# Nanobody mutations at the surface of a helix-turn-helix protein

The target is a helix-turn-helix protein from Hyphomicrobiales, possibly a single domain of it. The site combines a helical patch spanning Trp13 to Arg24, a helix end and short strand from Glu55 to Ile60, and a loop beginning around Pro74. The binder is a 119-residue nanobody, numbered sequentially rather than by an antibody scheme. All structures and outcomes here are computed, and none has been measured.

Target sequence: MVTARQIRAARAWLGWSQQDLADRSKVAKRTIAEFELGNRVPYDRTLRDLKEALEAAGIIFQFDGMSGTGISGPSEQLGRRLIEGTDGN

Starting nanobody: QVQLQESGGGLVQAGGSLRLSCAASGTTLRLYGMGWYRQAPGKQREWVAGIFPLGILKYADFVKGRFTISRDNAKNTVFLQMNSLKPEDTAVYYCNRVNYFTKEGDGPWGKGTQVTVSS

The predicted pose of the binder on its target:
Amino acid sequence: MVTARQIRAARAWLGWSQQDLADRSKVAKRTIAEFELGNRVPYDRTLRDLKEALEAAGIIFQFDGMSGTGISGPSEQLGRRLIEGTDGN
Amino acid sequence: QVQLQESGGGLVQAGGSLRLSCAASGTTLRLYGMGWYRQAPGKQREWVAGIFPLGILKYADFVKGRFTISRDNAKNTVFLQMNSLKPEDTAVYYCNRVNYFTKEGDGPWGKGTQVTVSS
């Protein structure tokens, strides 16, 4: 099960706001915001929708057993854009 | 509802160039991987190129540097610049939203745009 920390980290990696993730996943922004604040745990289907939206964009979620431990981002063709800092985070 | 409209195809001589366009409505392209696919007569549709969030580009091996995918997020449009065209590139070209790992399209297919390369 993806964690709130993993969702927040994946959004940041992609440069996405909560609204961007809402638009991409069809999950309400308030649901995402409350999950990331630790106020509410969405239904499993909703967590799956968030996970799948981020995976389709190239995010890999890492687990140790059932525990979410991190994320990996998409690969880029090296040396073409990031050296100039045009797409910095 | 998502709609994708391909344009820019045509008849060209071998060695020539074309630029394909894919205009989208009902979706925000910035948030999706976008890809080009092609289907020649009697063949299965195959992935050609993809552009993903943060500007990551991927190409099928047969492209061999001849094609360049790009996107204009303000215009909600994806492009495929095709250079050094060969008769083997003759196909109907389609765009779609693409999954980073599987390369599968996940939206509706448009009518495509015909590219015909004569020898």

Every mutation is in the binder. Each mutant is made from and compared with the running best, initially the starting nanobody.

## CDR1 and CDR3 at the target's helices

R30A+Y59H removes the salt bridge from Arg30 in CDR1 to target Asp20 and replaces a CDR2 tyrosine that has no steady contact. The model says the pair greatly weakens the interface. No reliable pose emerges. Losing the charge pair is a plausible cause, although Y59H may contribute.

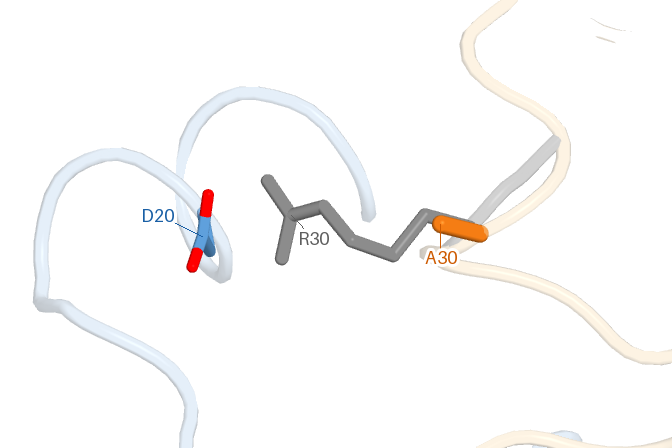
R30A near target Asp20, overlaid on the earlier pose, with the old side chain gray, the new one orange and the target blue. Dashes in these pictures mark polar contacts in a single prediction; only those that persist from model to model count as bonds in the text.

L31I+Y100I alters two loops. In CDR1, Leu31 lies against target Trp16, Asp20 and Arg24, and its backbone hydrogen-bonds to Arg24. In CDR3, Tyr100 makes a backbone-to-backbone hydrogen bond with target Ala56 and rests on Gly58 and Pro74. The mutant is predicted to be affinity-reducing. Ile31 keeps the leucine's contacts and adds Asp23, but Ile100 only packs against Ala56. The pose shifts, and binder Asn99 loses Ala56 while Phe101 loses Gly58 and Ile60, suggesting that the trouble lies in CDR3.

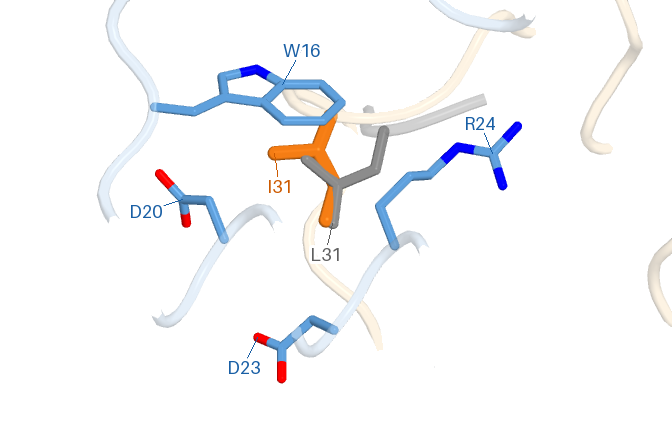
L31I with target Trp16, Asp20, Asp23 and Arg24.

Y32I+Y100I combines the same CDR3 mutation with replacement of Tyr32, which lies against target Arg24. In the prediction, this sharply weakens binding. The complex has no dependable pose. An aromatic face suits arginine's flat, charged end, so losing it may compound the disturbance in CDR3.

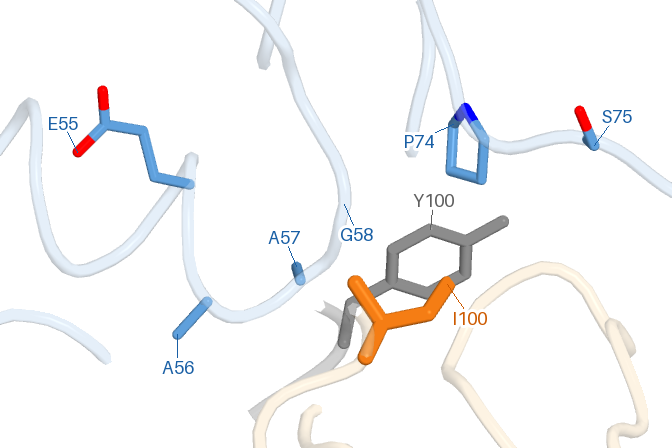
Y100I overlaid on the earlier pose, with target Glu55 to Gly58, Pro74 and Ser75.

Y100T alone replaces the ring over target Gly58 and Pro74 with a small polar side chain. This variant is expected to bind less strongly than the running best. Thr100 hydrogen-bonds to the Ala56 backbone, but the ring's packing is gone. The pose moves, bringing binder Leu54 onto Gly58, while Asn99 and Phe101 lose their contacts as before. A short, branched residue probably cannot hold CDR3 in place.

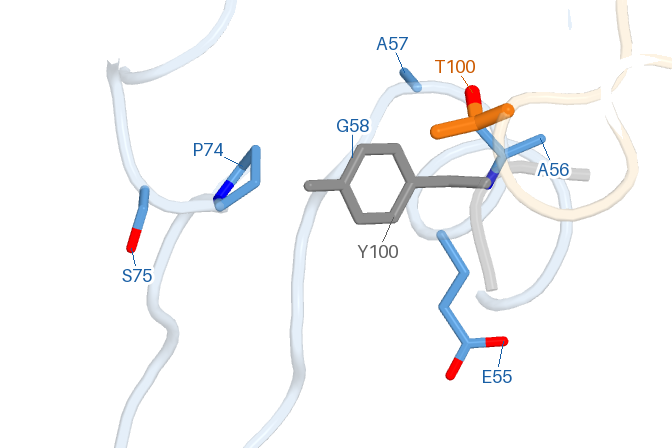
Y100T with target Glu55 to Gly58, Pro74 and Ser75.

Y32W enlarges the CDR1 ring that meets target Arg24. The model leaves the interface about as strong as before. Trp32 still lies against the arginine in a shifted pose, so either ring appears to serve. The starting design remains the running best.

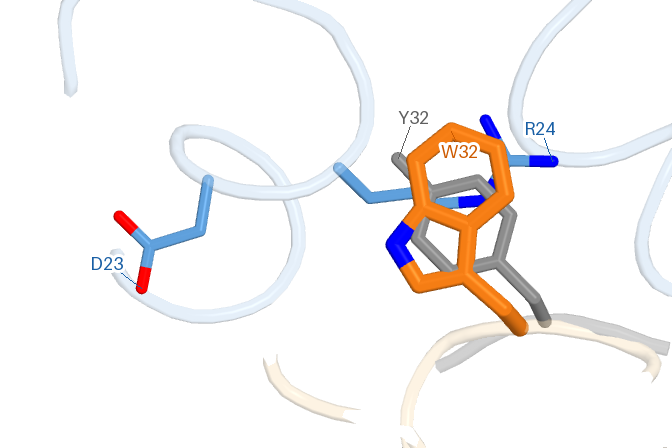
Y32W beside target Asp23 and Arg24.

## The CDR2 turn and the CDR3 tip

G55N adds a side chain at a CDR2 position with no steady target contact. The prediction classes it as affinity-enhancing, and it becomes the running best. Asn55 also lacks a steady contact, and binder Leu54 leaves target Trp13, so the contacts offer no clear explanation. An effect on loop shape is possible.

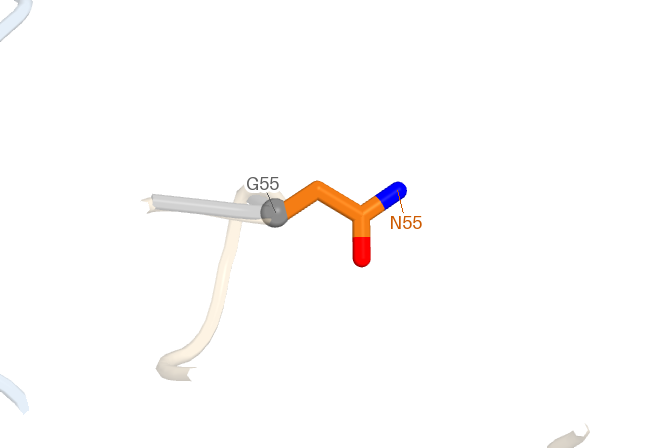
G55N, with the old binder overlaid on the new pose and no target residue close enough to draw.

Y100F+F101I changes both CDR3 rings. In the running best, Tyr100 also touches target Ala57 and hydrogen-bonds to the Ser75 backbone, while Phe101 covers Glu55, Gly58 and Ile60. The pair weakens predicted binding. Phe100 keeps the Ala56 backbone bond and the Gly58 and Pro74 packing, though not the Ser75 bond, and Ile101 only grazes Glu55. As the pose shifts, binder Pro53 and Leu54 gain Ala57 and Trp13, respectively, but Leu31 stops packing against Arg24. Lost coverage at position 101 is a likely, though not isolated, cause.

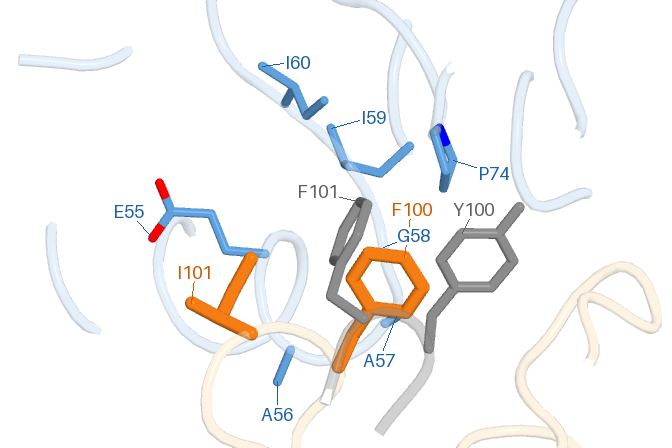
Y100F+F101I with target Glu55 to Ile60 and Pro74.

L54F+L57I replaces two CDR2 leucines that currently touch target Pro74 and Thr86, respectively. This variant appears, by computation, to bind far less strongly. Phe54 sits against target Leu14 and Gly15 instead, Ile57 finds no steady partner, and binder Tyr100 loses its Ser75 bond. The bulkier ring may fit poorly beside Pro74, but either mutation could be responsible.

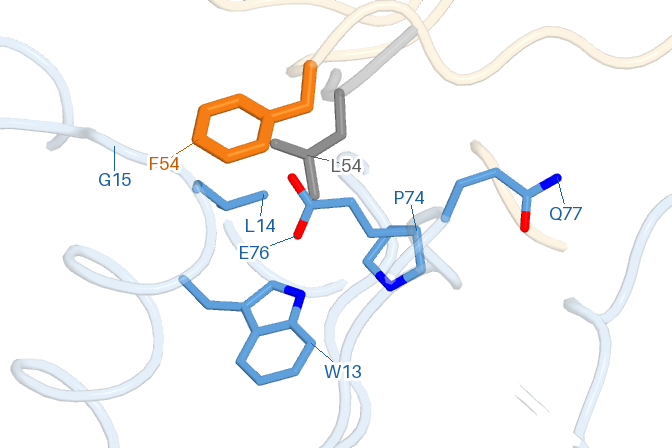
L54F with target Trp13 to Gly15, Pro74, Glu76 and Gln77.

N99V+Y100E replaces Asn99, which touches target Ala56, and Tyr100, which spans from Ala56 to Ser75. According to the model, the interface becomes much weaker. No pose is convincing. Glutamate trades a ring for a charge on a largely nonpolar patch near target Glu55, and valine may further strain the loop.

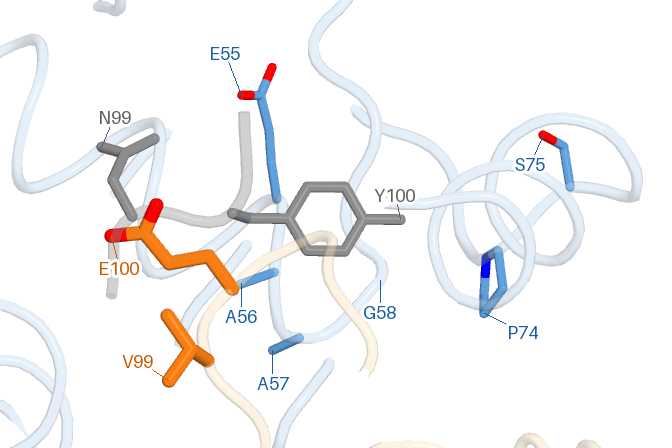
N99V+Y100E with target Glu55 to Gly58, Pro74 and Ser75.

F101N puts a small amide in place of the ring covering target Glu55, Gly58 and Ile60. Its predicted class is affinity-reducing. In a shifted pose, Asn101 hydrogen-bonds to the Glu55 backbone but loses the packing. One polar bond apparently cannot replace broad nonpolar contact.

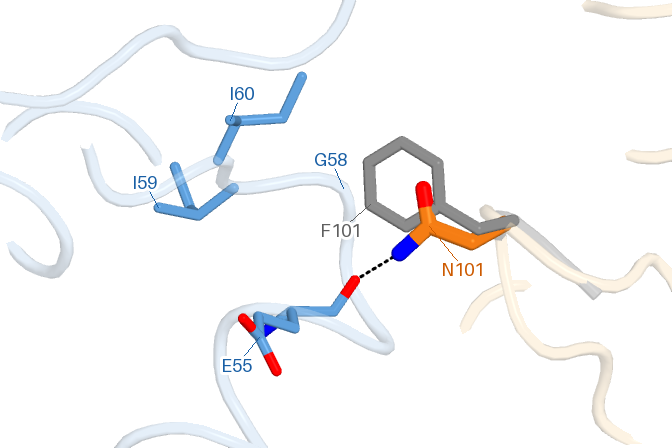
F101N with target Glu55 and Gly58 to Ile60.

## CDR1 and the flanks of CDR2 and CDR3

Y32T+K58Y removes the ring against target Arg24 and replaces CDR2 Lys58, which just brushes target Ser75. Modelled binding weakens greatly. There is no trustworthy pose, as with the earlier mutant lacking a ring at position 32. That fits an aromatic preference, although both mutants carry a second mutation.

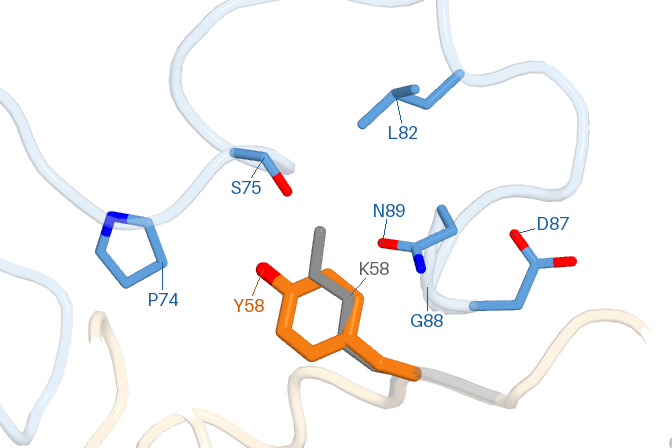
K58Y overlaid on the earlier pose, with target Pro74, Ser75, Leu82 and Asp87 to Asn89.

R30Y+L57F places rings where Arg30 pairs with target Asp20 and Leu57 touches target Thr86. The variant is expected to bind much less strongly than the running best. Again no pose is reliable. Tyrosine cannot supply the salt bridge, a plausible cause, but Phe57 may also interfere.

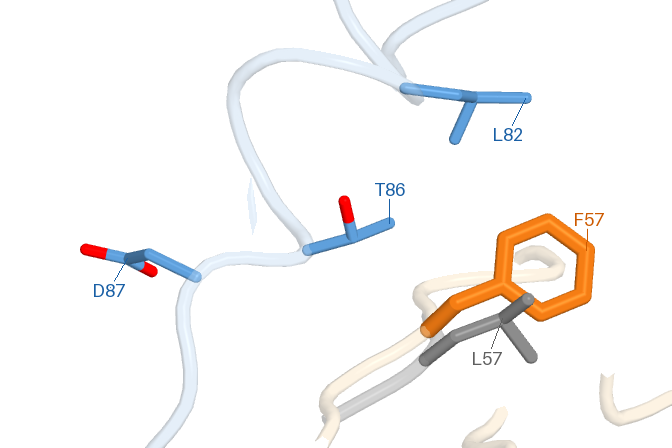
L57F with target Leu82, Thr86 and Asp87.

L57Y+V98Y enlarges Leu57, against target Thr86, and CDR3 Val98, which lightly touches target Ala56. The model says these mutations greatly weaken the interface. Tyr57 only skims target Gly79, and Tyr98 makes no steady contact. The pose shifts: binder Leu54 regains Trp13, but Tyr100 loses its Ser75 bond and Phe101 leaves Gly58 and Ile60. The added bulk may displace CDR3.

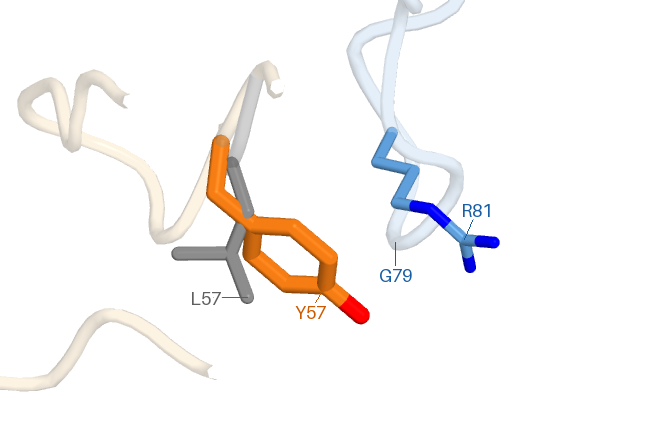
L57Y near target Gly79 and Arg81, with the old binder overlaid on the new pose.

## CDR2 and the target's C-terminal loop

P53V+L57H changes Pro53, in marginal contact with target Leu14, Trp16 and Ala57, together with Leu57, against target Thr86. The mutant is computed to be affinity-enhancing and becomes the running best. Val53 packs against Leu14, and His57 lightly touches target Gln77. The pose shifts, costing binder Leu31 its Arg24 packing and Tyr100 its Ser75 bond. Firmer nonpolar contact at 53 or a polar partner for Gln77 could explain the gain.

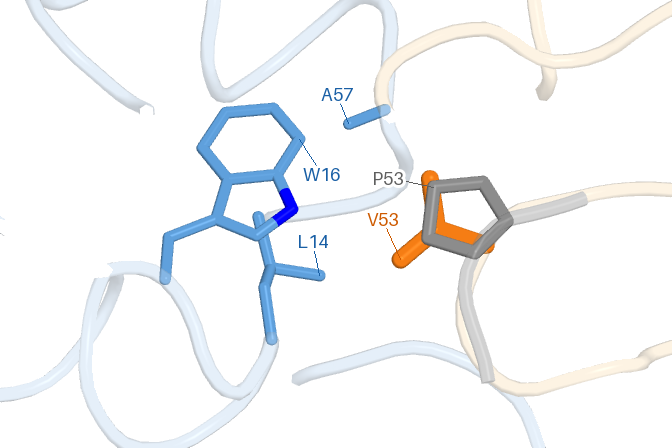
P53V with target Leu14, Trp16 and Ala57.

I56Q+V98A makes CDR2 Ile56, which rests on target Pro74, polar and shortens Val98 at the edge of target Ala56. The pair strengthens predicted binding and is carried forward. Gln56 hydrogen-bonds to the Ser75 backbone, Ala98 still only grazes Ala56, and binder Leu31 recovers its Arg24 packing. An amide probably suits the loop's exposed backbone, though the smaller residue at 98 may also help.

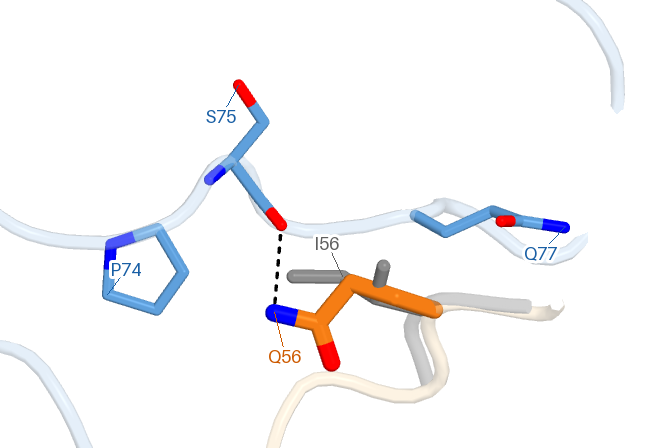
I56Q with target Pro74, Ser75 and Gln77.

Q56Y+H57S replaces Gln56, bonded to target Ser75, and His57, which now makes backbone and side-chain hydrogen bonds to target Gln77. By prediction, the variant binds far less strongly than the running best. Tyr56 lies against Pro74 and Ser75 without the bond, and Ser57 has no steady contact. In the shifted pose, binder Val53 gains Ala57 as Tyr100 loses it, and Leu54 loses both its Glu76 packing and a backbone bond with Gln77. Disruption of this hydrogen-bond network is the likely reason.

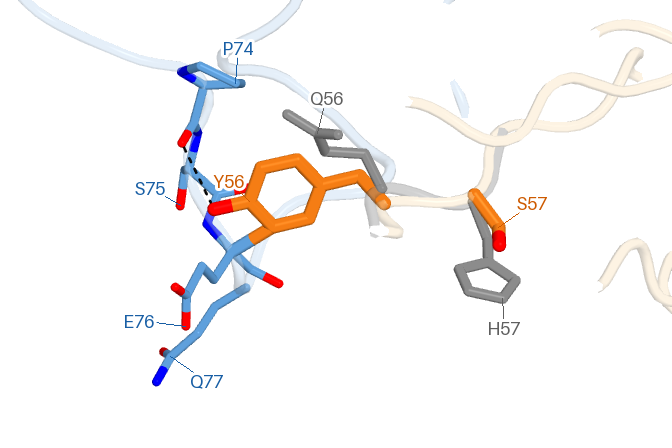
Q56Y+H57S with target Pro74 to Gln77, the old binder overlaid on the new pose.

## The resulting interface

The best design carries P53V+G55N+I56Q+L57H+V98A. It is predicted to bind far better than the starting nanobody, with a confidently modelled interface.

Final nanobody: QVQLQESGGGLVQAGGSLRLSCAASGTTLRLYGMGWYRQAPGKQREWVAGIFVLNQHKYADFVKGRFTISRDNAKNTVFLQMNSLKPEDTAVYYCNRANYFTKEGDGPWGKGTQVTVSS

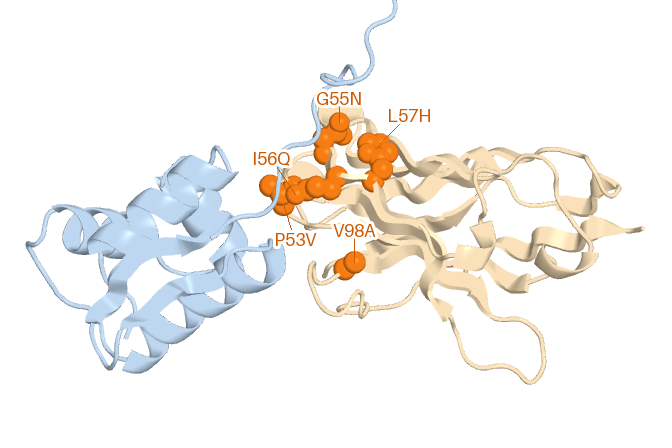
The final complex, with the target pale blue, the binder pale orange and the mutated side chains as orange spheres.

At the helical patch, the predictions favor binder Arg30 against target Asp20, Leu31 across Trp16, Asp20 and Arg24, and tyrosine or tryptophan at 32 against Arg24. In CDR3, they favor two rings: Tyr100 over target Ala57, Gly58 and Pro74, with its backbone bonded to Ala56, and Phe101 over Gly58 and Ile60.

In CDR2, the favored arrangement is aliphatic residues followed by polar ones. Binder Val53 meets target Trp16 in the final model, and Leu54 packs between Leu14 and the Pro74 loop. The Leu54 backbone, Asn55 and His57 hydrogen-bond to target Gln77, while Gln56 bonds to Ser75.

The predictions most directly disfavor small polar replacements for the CDR3 rings. Evidence from paired mutations also argues against removing the charge at 30 or the ring at 32, and against phenylalanine or tyrosine at 54, 56, 57 or 98.